How can a small helical protein hold on to a surface that is partly greasy and partly charged? The site considered here, on a bacterial transglycosylase SLT domain-containing protein, spreads hydrophobic and aromatic side chains among acidic and basic ones, across helix and loop. A binder has to cover the nonpolar parts without stranding charges away from water.

The target sequence is: MEAQPEAEQEPELLYDVPMSDELQRYIREQAERQDVPFEIALAVIERESSYQPDAVSDTGDFGLMQINICNHRWLYEELGITDVMDPEQNIEAGLYILGQAFQKYDDPDKALMAYNMGDSGMKSAWSKGQHSSKYSRAVIETAQALKRKEH

The starting binder, a 63-residue minibinder, is: MSEREKRKKRLEKAKKIFEKELEKNEKELENPSDDDEKEIAEFFEKYFKNRIRFFERQLKKLE

Folding the sequences together gives this model.
């Protein structure tokens, strides 16, 4: 019997989602790097693109995390992102942006609203008393459902 | 609507969006603020043109 590689370098926490195990592991790595809960990262990807790496919106959002084309220049400048249609580059870019929102806002609904509608949009909604959105609630509910399946 | 027609509409939408960004980038190429901005604009000119060409080839396959 050949010895198997040690598994302690790759946590076994993977979910049954429509993507390769390799890509899911990359998402986990990037989520950890950006201090974003792994289940939140997966829930955002589901909500944004239904896991479709070729998704395109009417307003110029691209890929798994729906990166808007207005971000492509600064993502290139800051992270060296050259192709947001590439699944791994999309994930790196999206989790960087989401991670910044979670670092800036302690409230998960506020951070997710900022990711989805931008800082200005989130601040406008909050000033009107909207302290969550359909988007933020759906992401949080999906992340919680994933955690329940883990157990 | 068929899956072929849905794919065609997605490709047409993506091409149109990239064409608009190429146009904006060409204005930056004409009046760059410094050498670094020129280099970035030259990279994105090539990037947008290559993506537009890719979408055109995919659309042709759906004819």
């Amino acid at each position: 019997m050949e010895a198997q590689p040690e598994a302690e370098q790759e946590p076994e926490l993977l979910y049954d989602v429509p993507m390769s195990d390799e890509l899911q592991r990359y998402i986990r790595e990037q989520a950890e790097r950006q201090d974003v809960p792994f289940e939140i990262a997966l829930a955002v990807i589901e909500r944004e693109s239904s896991y479709q790496p070729d998704a395109v919106s009417d307003t110029g959002d691209f890929g798994l995390m729906q990166i808007n084309i207005c971000n492509h220049r600064w993502l290139y400048e800051e992270l060296g992102i050259t192709d947001v249609m590439d699944p791994e580059q999309n994930i790196e870019a999206g989790l960087y942006i989401l991670g910044q929102a979670f670092q800036k806002y302690d409230d998960p609904d506020k951070a997710l609203m900022a990711y989805n509608m931008g800082d200005s949009g989130m601040k406008s909604a909050w000033s009107k008393g909207q302290h969550s959105s359909k988007y933020s609630r759906a992401v949080i509910e999906t992340a919680q459902a994933l955690k329940r399946k883990e157990h | 609507m068929s899956e072929r027609e849905k794919r065609k509409k997605r490709l047409e939408k993506a091409k149109k969006i990239f064409e608009k960004e190429l146009e904006k980038n060409e204005k930056e190429l004409e009046n760059p603020s410094d050498d670094d901005e020129k280099e970035i604009a030259e990279f994105f000119e090539k990037y947008f043109k290559n993506r537009i060409r890719f979408f055109e080839r995919q659309l042709k396959k759906l004819e």

Every structure and every effect on binding described here comes from computation, not experiment. Each variant is compared with the parent, the best design up to that point, and mutations are always in the binder.

The starting design cannot be placed reliably on the target, so its residues have no known partners. The first variant changes I to T at position 17 and E to K at position 21 in helix 1, and F to W at position 43 in helix 2. It ranks lower and is dropped. Its placement is also uncertain, so contacts offer no explanation.

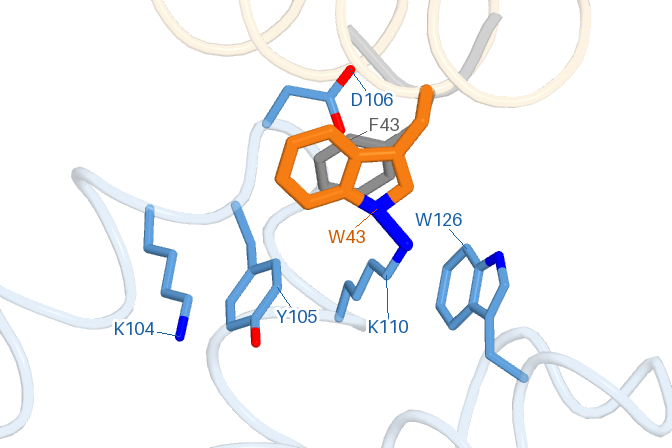
F to W at position 43, with the old binder overlaid on the new pose near target K104, Y105 and W126; old side chains are gray, new ones orange and target residues blue. These views use one predicted model apiece and draw its polar contacts as dashes; the discussion ignores those that don't recur across predictions.

Still without contacts to go by, the next variant makes R to Q at position 10 in helix 1 and F to M at position 48 in helix 2. The pair is predicted to be neutral and is not kept. Shedding a charge and an aromatic ring leaves the pose unresolved.

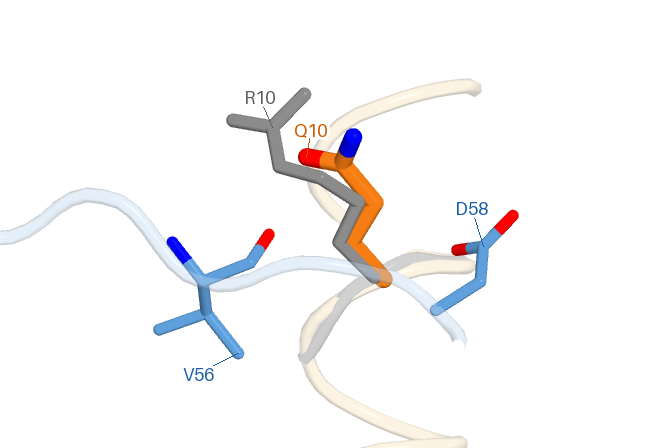
R to Q at position 10, with the old binder overlaid on the new pose near target V56 and D58.

E to D at position 21 shortens a side chain of unknown contacts while keeping its charge. On its own, this mutation is expected to hurt. No dependable pose emerges, though aspartate's weaker preference for helices is one possible reason.

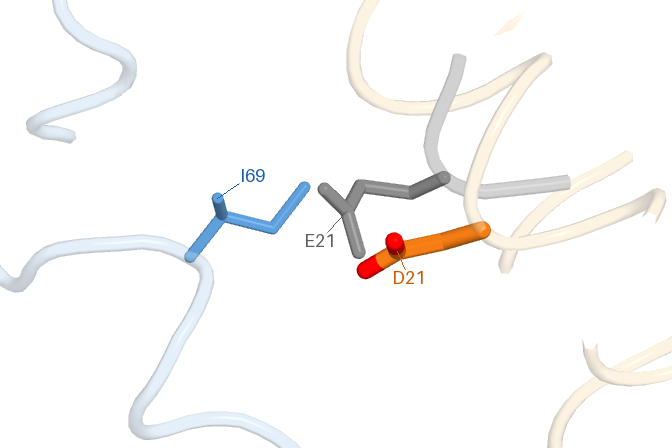
E to D at position 21, with target I69.

Another variant of the unplaced parent combines F to W at position 18, E to L at position 21 and F to V at position 44. It scores below the parent. The binder again finds no settled position, and the loss cannot be assigned to any one mutation.

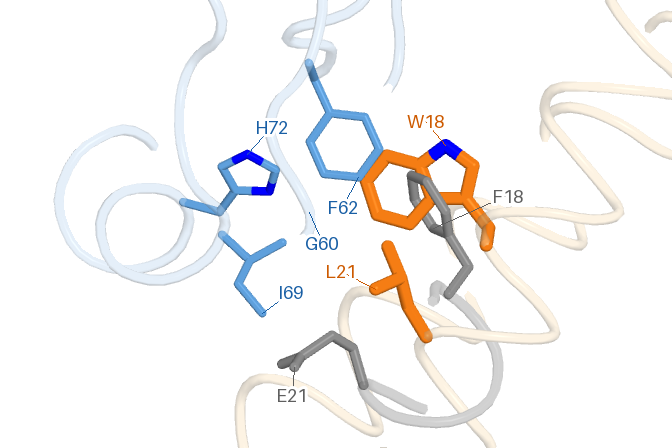
F to W at position 18 and E to L at position 21, with target G60, F62, I69 and H72.

I to V at position 17 removes one methyl group from a helix 1 residue with no established partner. This is predicted to be beneficial, and the variant becomes the parent. The binder now has a credible pose, with V17 resting against target I69. That hydrophobic pairing is reasonable, but it does not explain why the smaller residue should do better.

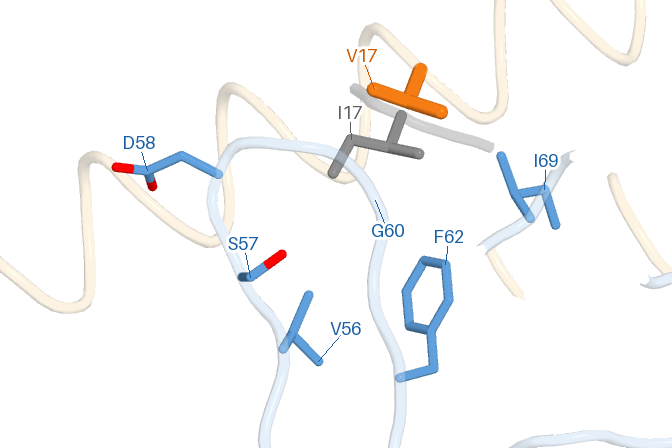
I to V at position 17, with target V56, G60, F62 and I69.

In helix 2, A to L at position 41 enlarges a residue that has no consistent contact with the target. The variant ranks higher and is carried forward. L41 only grazes target R73, but its surroundings shift. Binder F48 gains contact with target I69 and H72, while binder F43 leaves target Y76 and binder Y47 leaves target H72. Binder E37 also moves away from the like-charged target E77. The benefit therefore seems to come from how the helix sits.

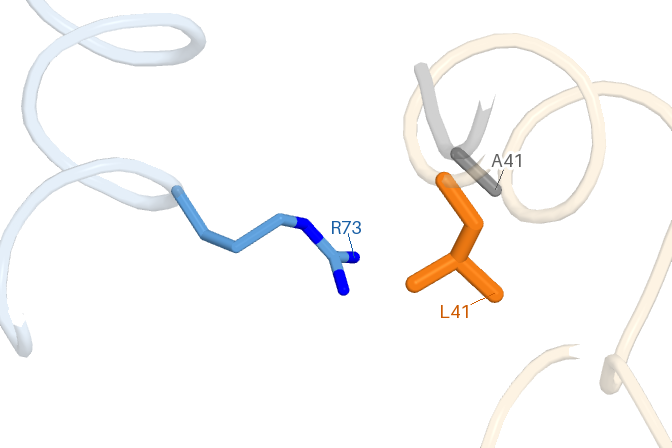
A to L at position 41, with target R73.

Next come V to I at position 17 and D to N at position 36. In this parent V17 lies against target G60 and F62, and D36 has no regular partner. The variant scores above the parent and replaces it. The restored I17 touches the same target residues, N36 stays out of the interface, and binder L41 settles against target R73. Either fuller packing or the removal of a negative charge near an acid-rich site could be responsible. The earlier advantage of valine may have been specific to its background.

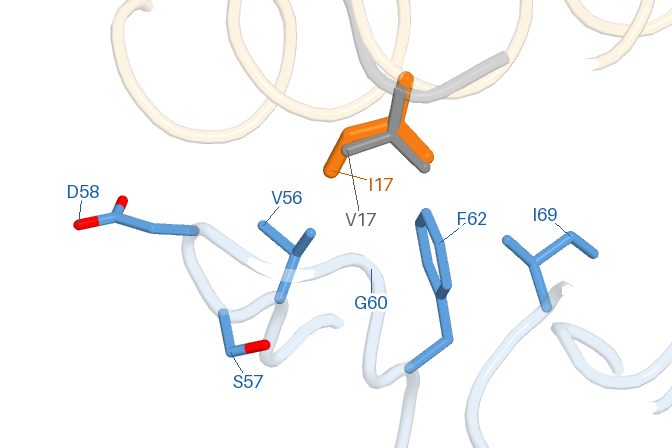
V to I at position 17, with target V56, G60, F62 and I69.

Binder R10 now forms a salt bridge with target D54 and touches V56, I17 covers target G60 and F62, and binder F48 meets target I69 and H72. A variant makes R to D at position 10, I to T at position 17 and F to L at position 48. It is predicted to be strongly deleterious, and no reliable pose remains. An acid facing target D54, a polar group on a nonpolar patch and a lost ring are all plausible causes.

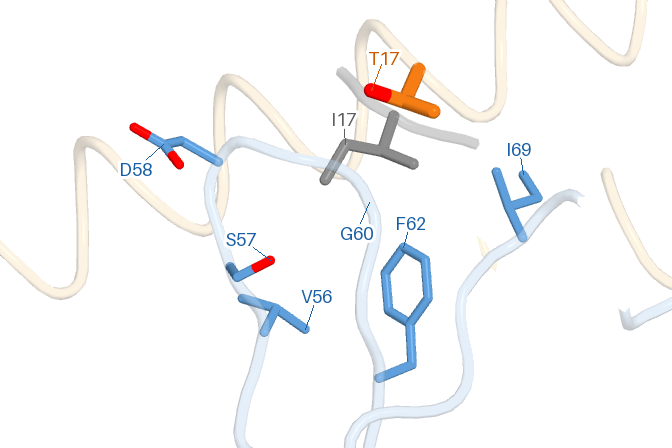
I to T at position 17, with target V56, G60, F62 and I69.

I to V at position 40 trims a helix 2 residue that touches target R73, Y76 and E77. The variant ranks level with the parent, which stays. V40 keeps only the contact with Y76, and binder R10 slips off target V56. These contacts apparently contribute little.

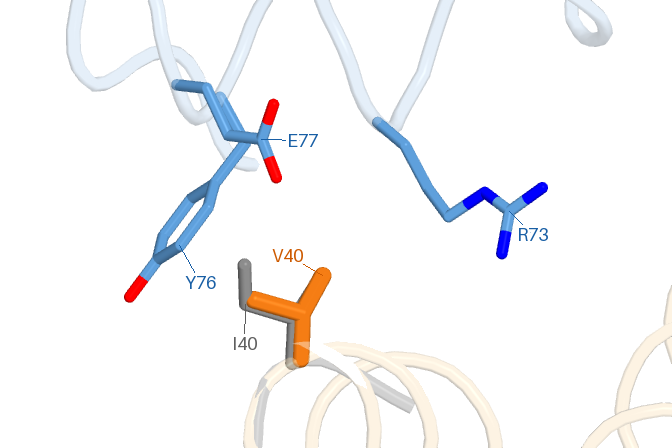
I to V at position 40, with target R73, Y76 and E77.

The same I to V at position 40 is then joined by R to M at position 10 and F to G at position 44. R10 is the salt-bridge partner of target D54, and F44 lies across target H72, R73 and Y76. This combination scores far below the parent. M10 reaches target D54, V56 and M85 but cannot pair charges, while V40 and G44 merely brush target R73. Since the valine alone was neutral, suspicion falls on the other mutations, particularly a glycine that removes a large side chain and tends to loosen a helix.

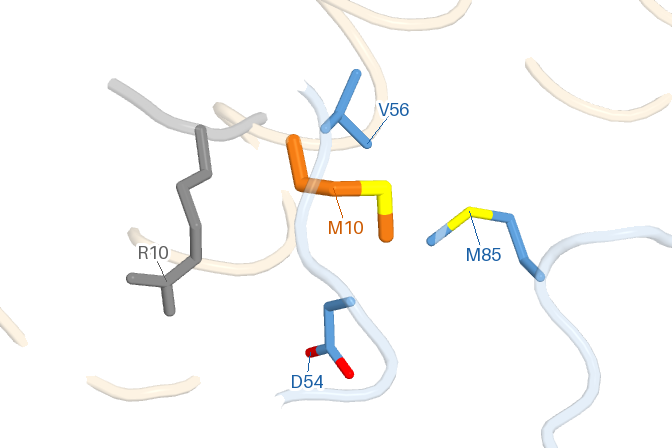
R to M at position 10, with target D54, V56 and M85.

F to M at position 44, made alone, swaps the ring on target H72, R73 and Y76 for a flexible hydrophobic chain. It is expected to hurt badly. M44 retains only R73, and in helix 1, A14 loses target F62 and F18 loses target M85. New hydrogen bonds, from binder K13 to the target V56 backbone and from binder Y47 to target H72, do not compensate. In this parent, the ring probably helps seat both helices.

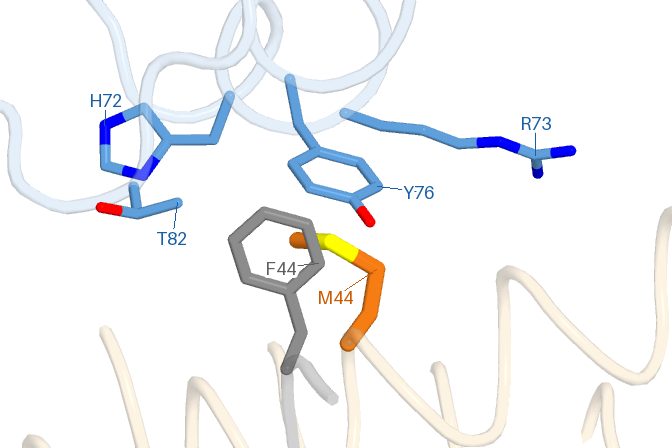
F to M at position 44, with target H72, R73, Y76 and T82.

The next variant carries K to D at position 13, E to V at position 21 and F to N at position 44. K13 runs along target V56, S57 and D58, forming a salt bridge with the last; E21 leans on target I69; and F44 covers target H72, R73 and Y76. The variant ranks much lower, and its placement becomes uncertain. Repulsion from target D58 and a small polar residue in place of the ring could both contribute, though neither is tested separately.

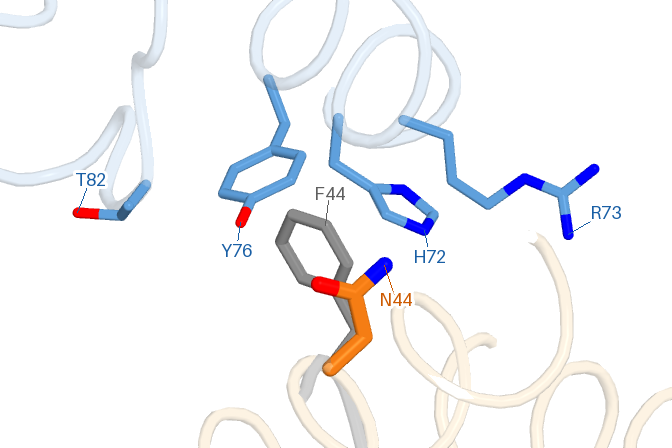
F to N at position 44, with the variant overlaid on the earlier pose near target H72, R73, Y76 and T82.

E to A at position 21, I to A at position 40 and Y to L at position 47 all shrink side chains. E21 touches target I69, I40 touches target R73, Y76 and E77, and Y47 hydrogen-bonds to target D83. The set is predicted to be deleterious. The alanines hardly reach I69 and R73, L47 meets target T82 with no hydroxyl to offer, and binder E37 loses its salt bridge to target R73. A general thinning of the interface is the likely cost.

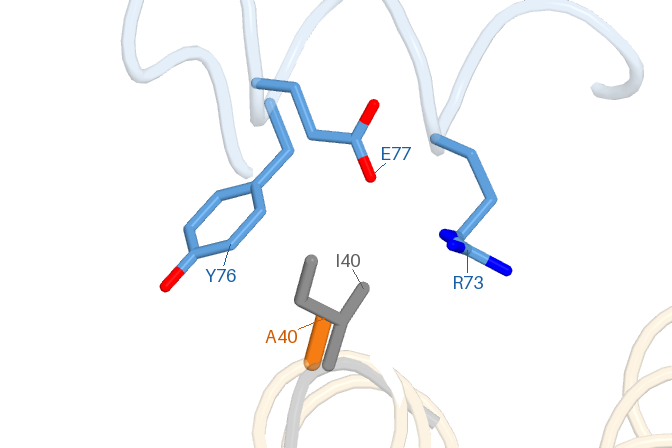
I to A at position 40, with target R73, Y76 and E77.

Within helix 2, F to M at position 44 is now combined with R to H at position 51 and F to Y at position 54. F44 spans target H72, R73 and Y76, R51 forms a salt bridge with target D83 and touches M85, and binder F54 has no lasting contact. The combination is expected to help and becomes the parent. M44 lies on target R73 and Y76, H51 sits against target D83 and hydrogen-bonds to the V84 backbone, and Y54 reaches target M85. In helix 1, R7 takes over from R10 beside target D54, A14 gains target V56 and I17 gains target I69.

Methionine alone did poorly in the same parent, so one or both of its companions must account for the reversal, perhaps by anchoring helix 2 on the target loop from D83 to M85. A mutation's predicted value can depend heavily on its neighbours.

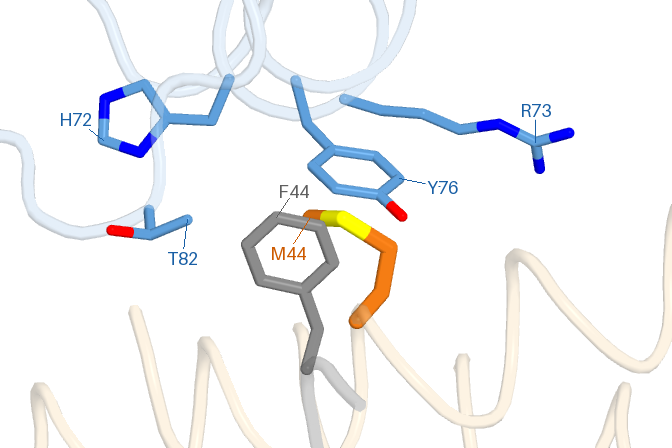
F to M at position 44, with target H72, R73, Y76 and T82.

With E21 against target I69 and Y54 against target M85, a variant makes E to K at position 21 and Y to L at position 54. It scores well below the parent. K21 still touches I69, but L54 only skims target D83 and M85, and binder F55 loses target V56. Weaker packing at this end of helix 2 would fit, although the charge reversal may matter too.

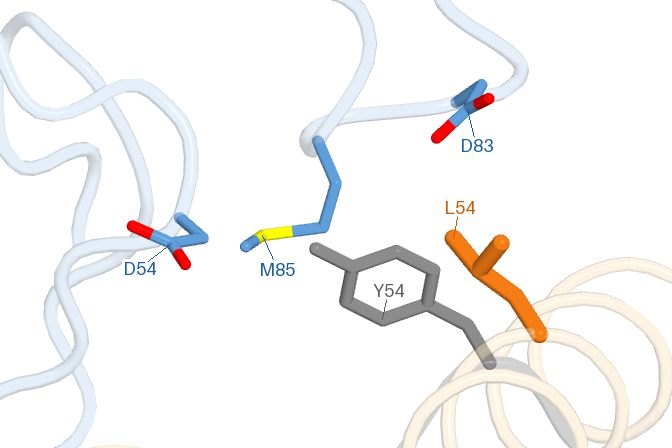
Y to L at position 54, with target D54, D83 and M85.

R to K at position 10, F to M at position 18 and F to A at position 43 come next. R10 touches target V56, F18 touches target F62, I69 and H72, and F43 touches target Y76 and T82. The variant ranks higher and is adopted. K10 makes only glancing contact with target V56 and D58, M18 keeps F62 and I69, and A43 keeps Y76. Binder K13 loses its salt bridge to target D58. The contacts do not explain the gain; smaller side chains may simply ease crowding.

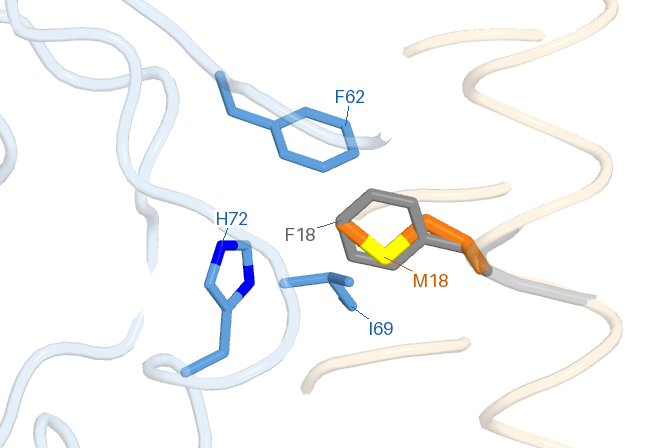
F to M at position 18, with target F62, I69 and H72.

K to R at position 13 and I to V at position 40 are both conservative. K13 lies against target D58, and I40 against target R73 and E77. Together they are predicted to make no real difference, so the parent stands. R13 adds a hydrogen bond to the D58 backbone, and V40 keeps the same partners. Similar chemistry seems to serve equally well.

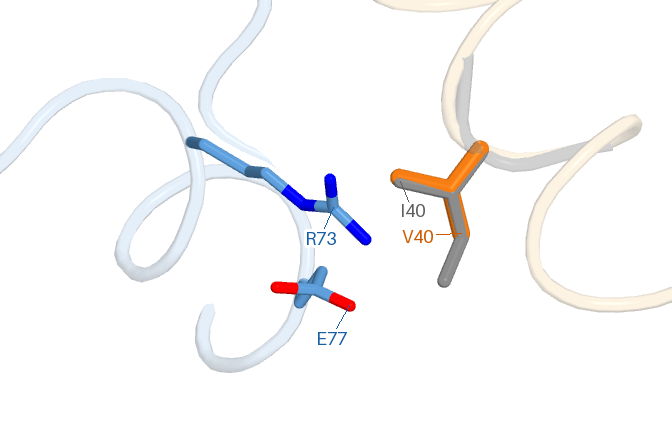
I to V at position 40, with target R73 and E77.

N to D at position 25 adds a charge to a helix 1 residue with no persistent target contact. The variant scores about the same and is not kept. D25 also stays clear of the target, which probably explains the indifference.

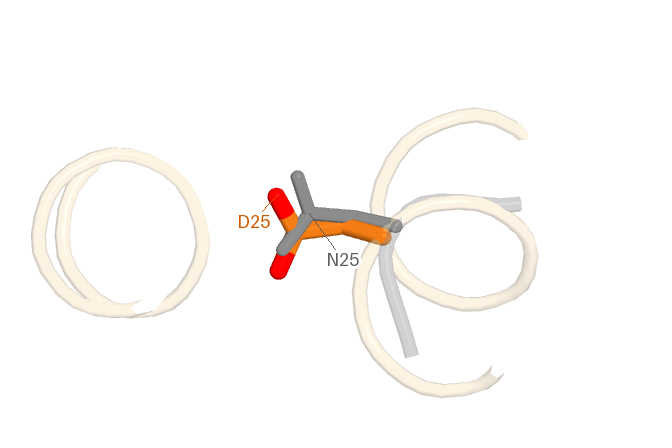
N to D at position 25, with no target residue near enough to be drawn.

Y to R at position 47 replaces a ring that rests on target H72 and T82 and hydrogen-bonds to H72. This single mutation is predicted to be severely deleterious, and the parent is retained. The variant has no trustworthy pose. Arginine can donate hydrogen bonds, but it likely cannot reproduce the tyrosine's fit, and it brings a positive charge toward target H72 and R73.

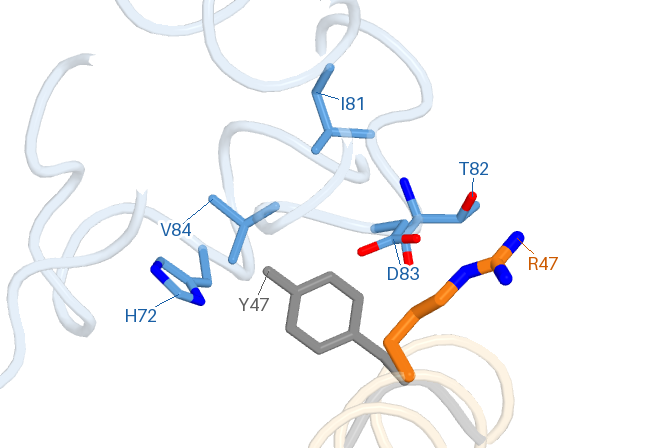
Y to R at position 47, with the variant overlaid on the earlier pose near target H72, I81, T82, D83 and V84.

The best design overall is the variant that introduced K10, M18 and A43, which also inherits N36, L41, M44, H51 and Y54. It ranks far above the start, and its interface is predicted with confidence.

Its sequence is: MSEREKRKKKLEKAKKIMEKELEKNEKELENPSDDNEKEILEAMEKYFKNHIRYFERQLKKLE

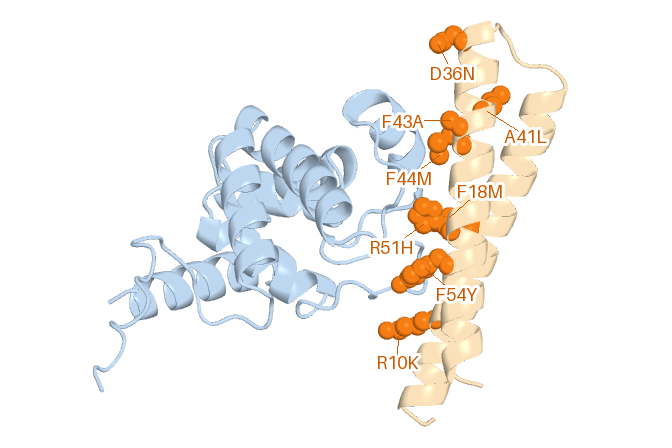
The final complex, with the target pale blue, the binder pale orange and side chains that differ from the start as orange spheres.

For this target, the predictions favor a largely nonpolar face across both helices, edged with polar contacts. Helix 1 covers target V56, F62 and I69 with a small residue at position 14 and medium-sized hydrophobic ones at 17 and 18. Basic residues at 7 and 13 sit beside target D54 and D58. Glutamate at 21 touches target I69, and every variant that replaced it ranked lower, though mostly alongside other mutations.

In helix 2, the clearest predicted preference is for tyrosine over arginine at 47, against target H72 and T82. H51, Y54 and F55 cover the target loop from D83 to M85, with F55 also reaching target V56 and F62. Position 44 appears to need a large hydrophobic side chain on target R73 and Y76, with methionine favored only in company with the changes at 51 and 54. Binder E37 pairs with target R73, leucine is preferred to alanine at 41, isoleucine or valine suffices at 40, and alanine is enough at 43.

The predictions argue against acids facing target D54 and D58, threonine at 17, and tiny or polar residues at 44, although these were all tried only in combinations. They also caution against judging a mutation by the contacts it adds, or assuming that its effect will carry over to a different parent.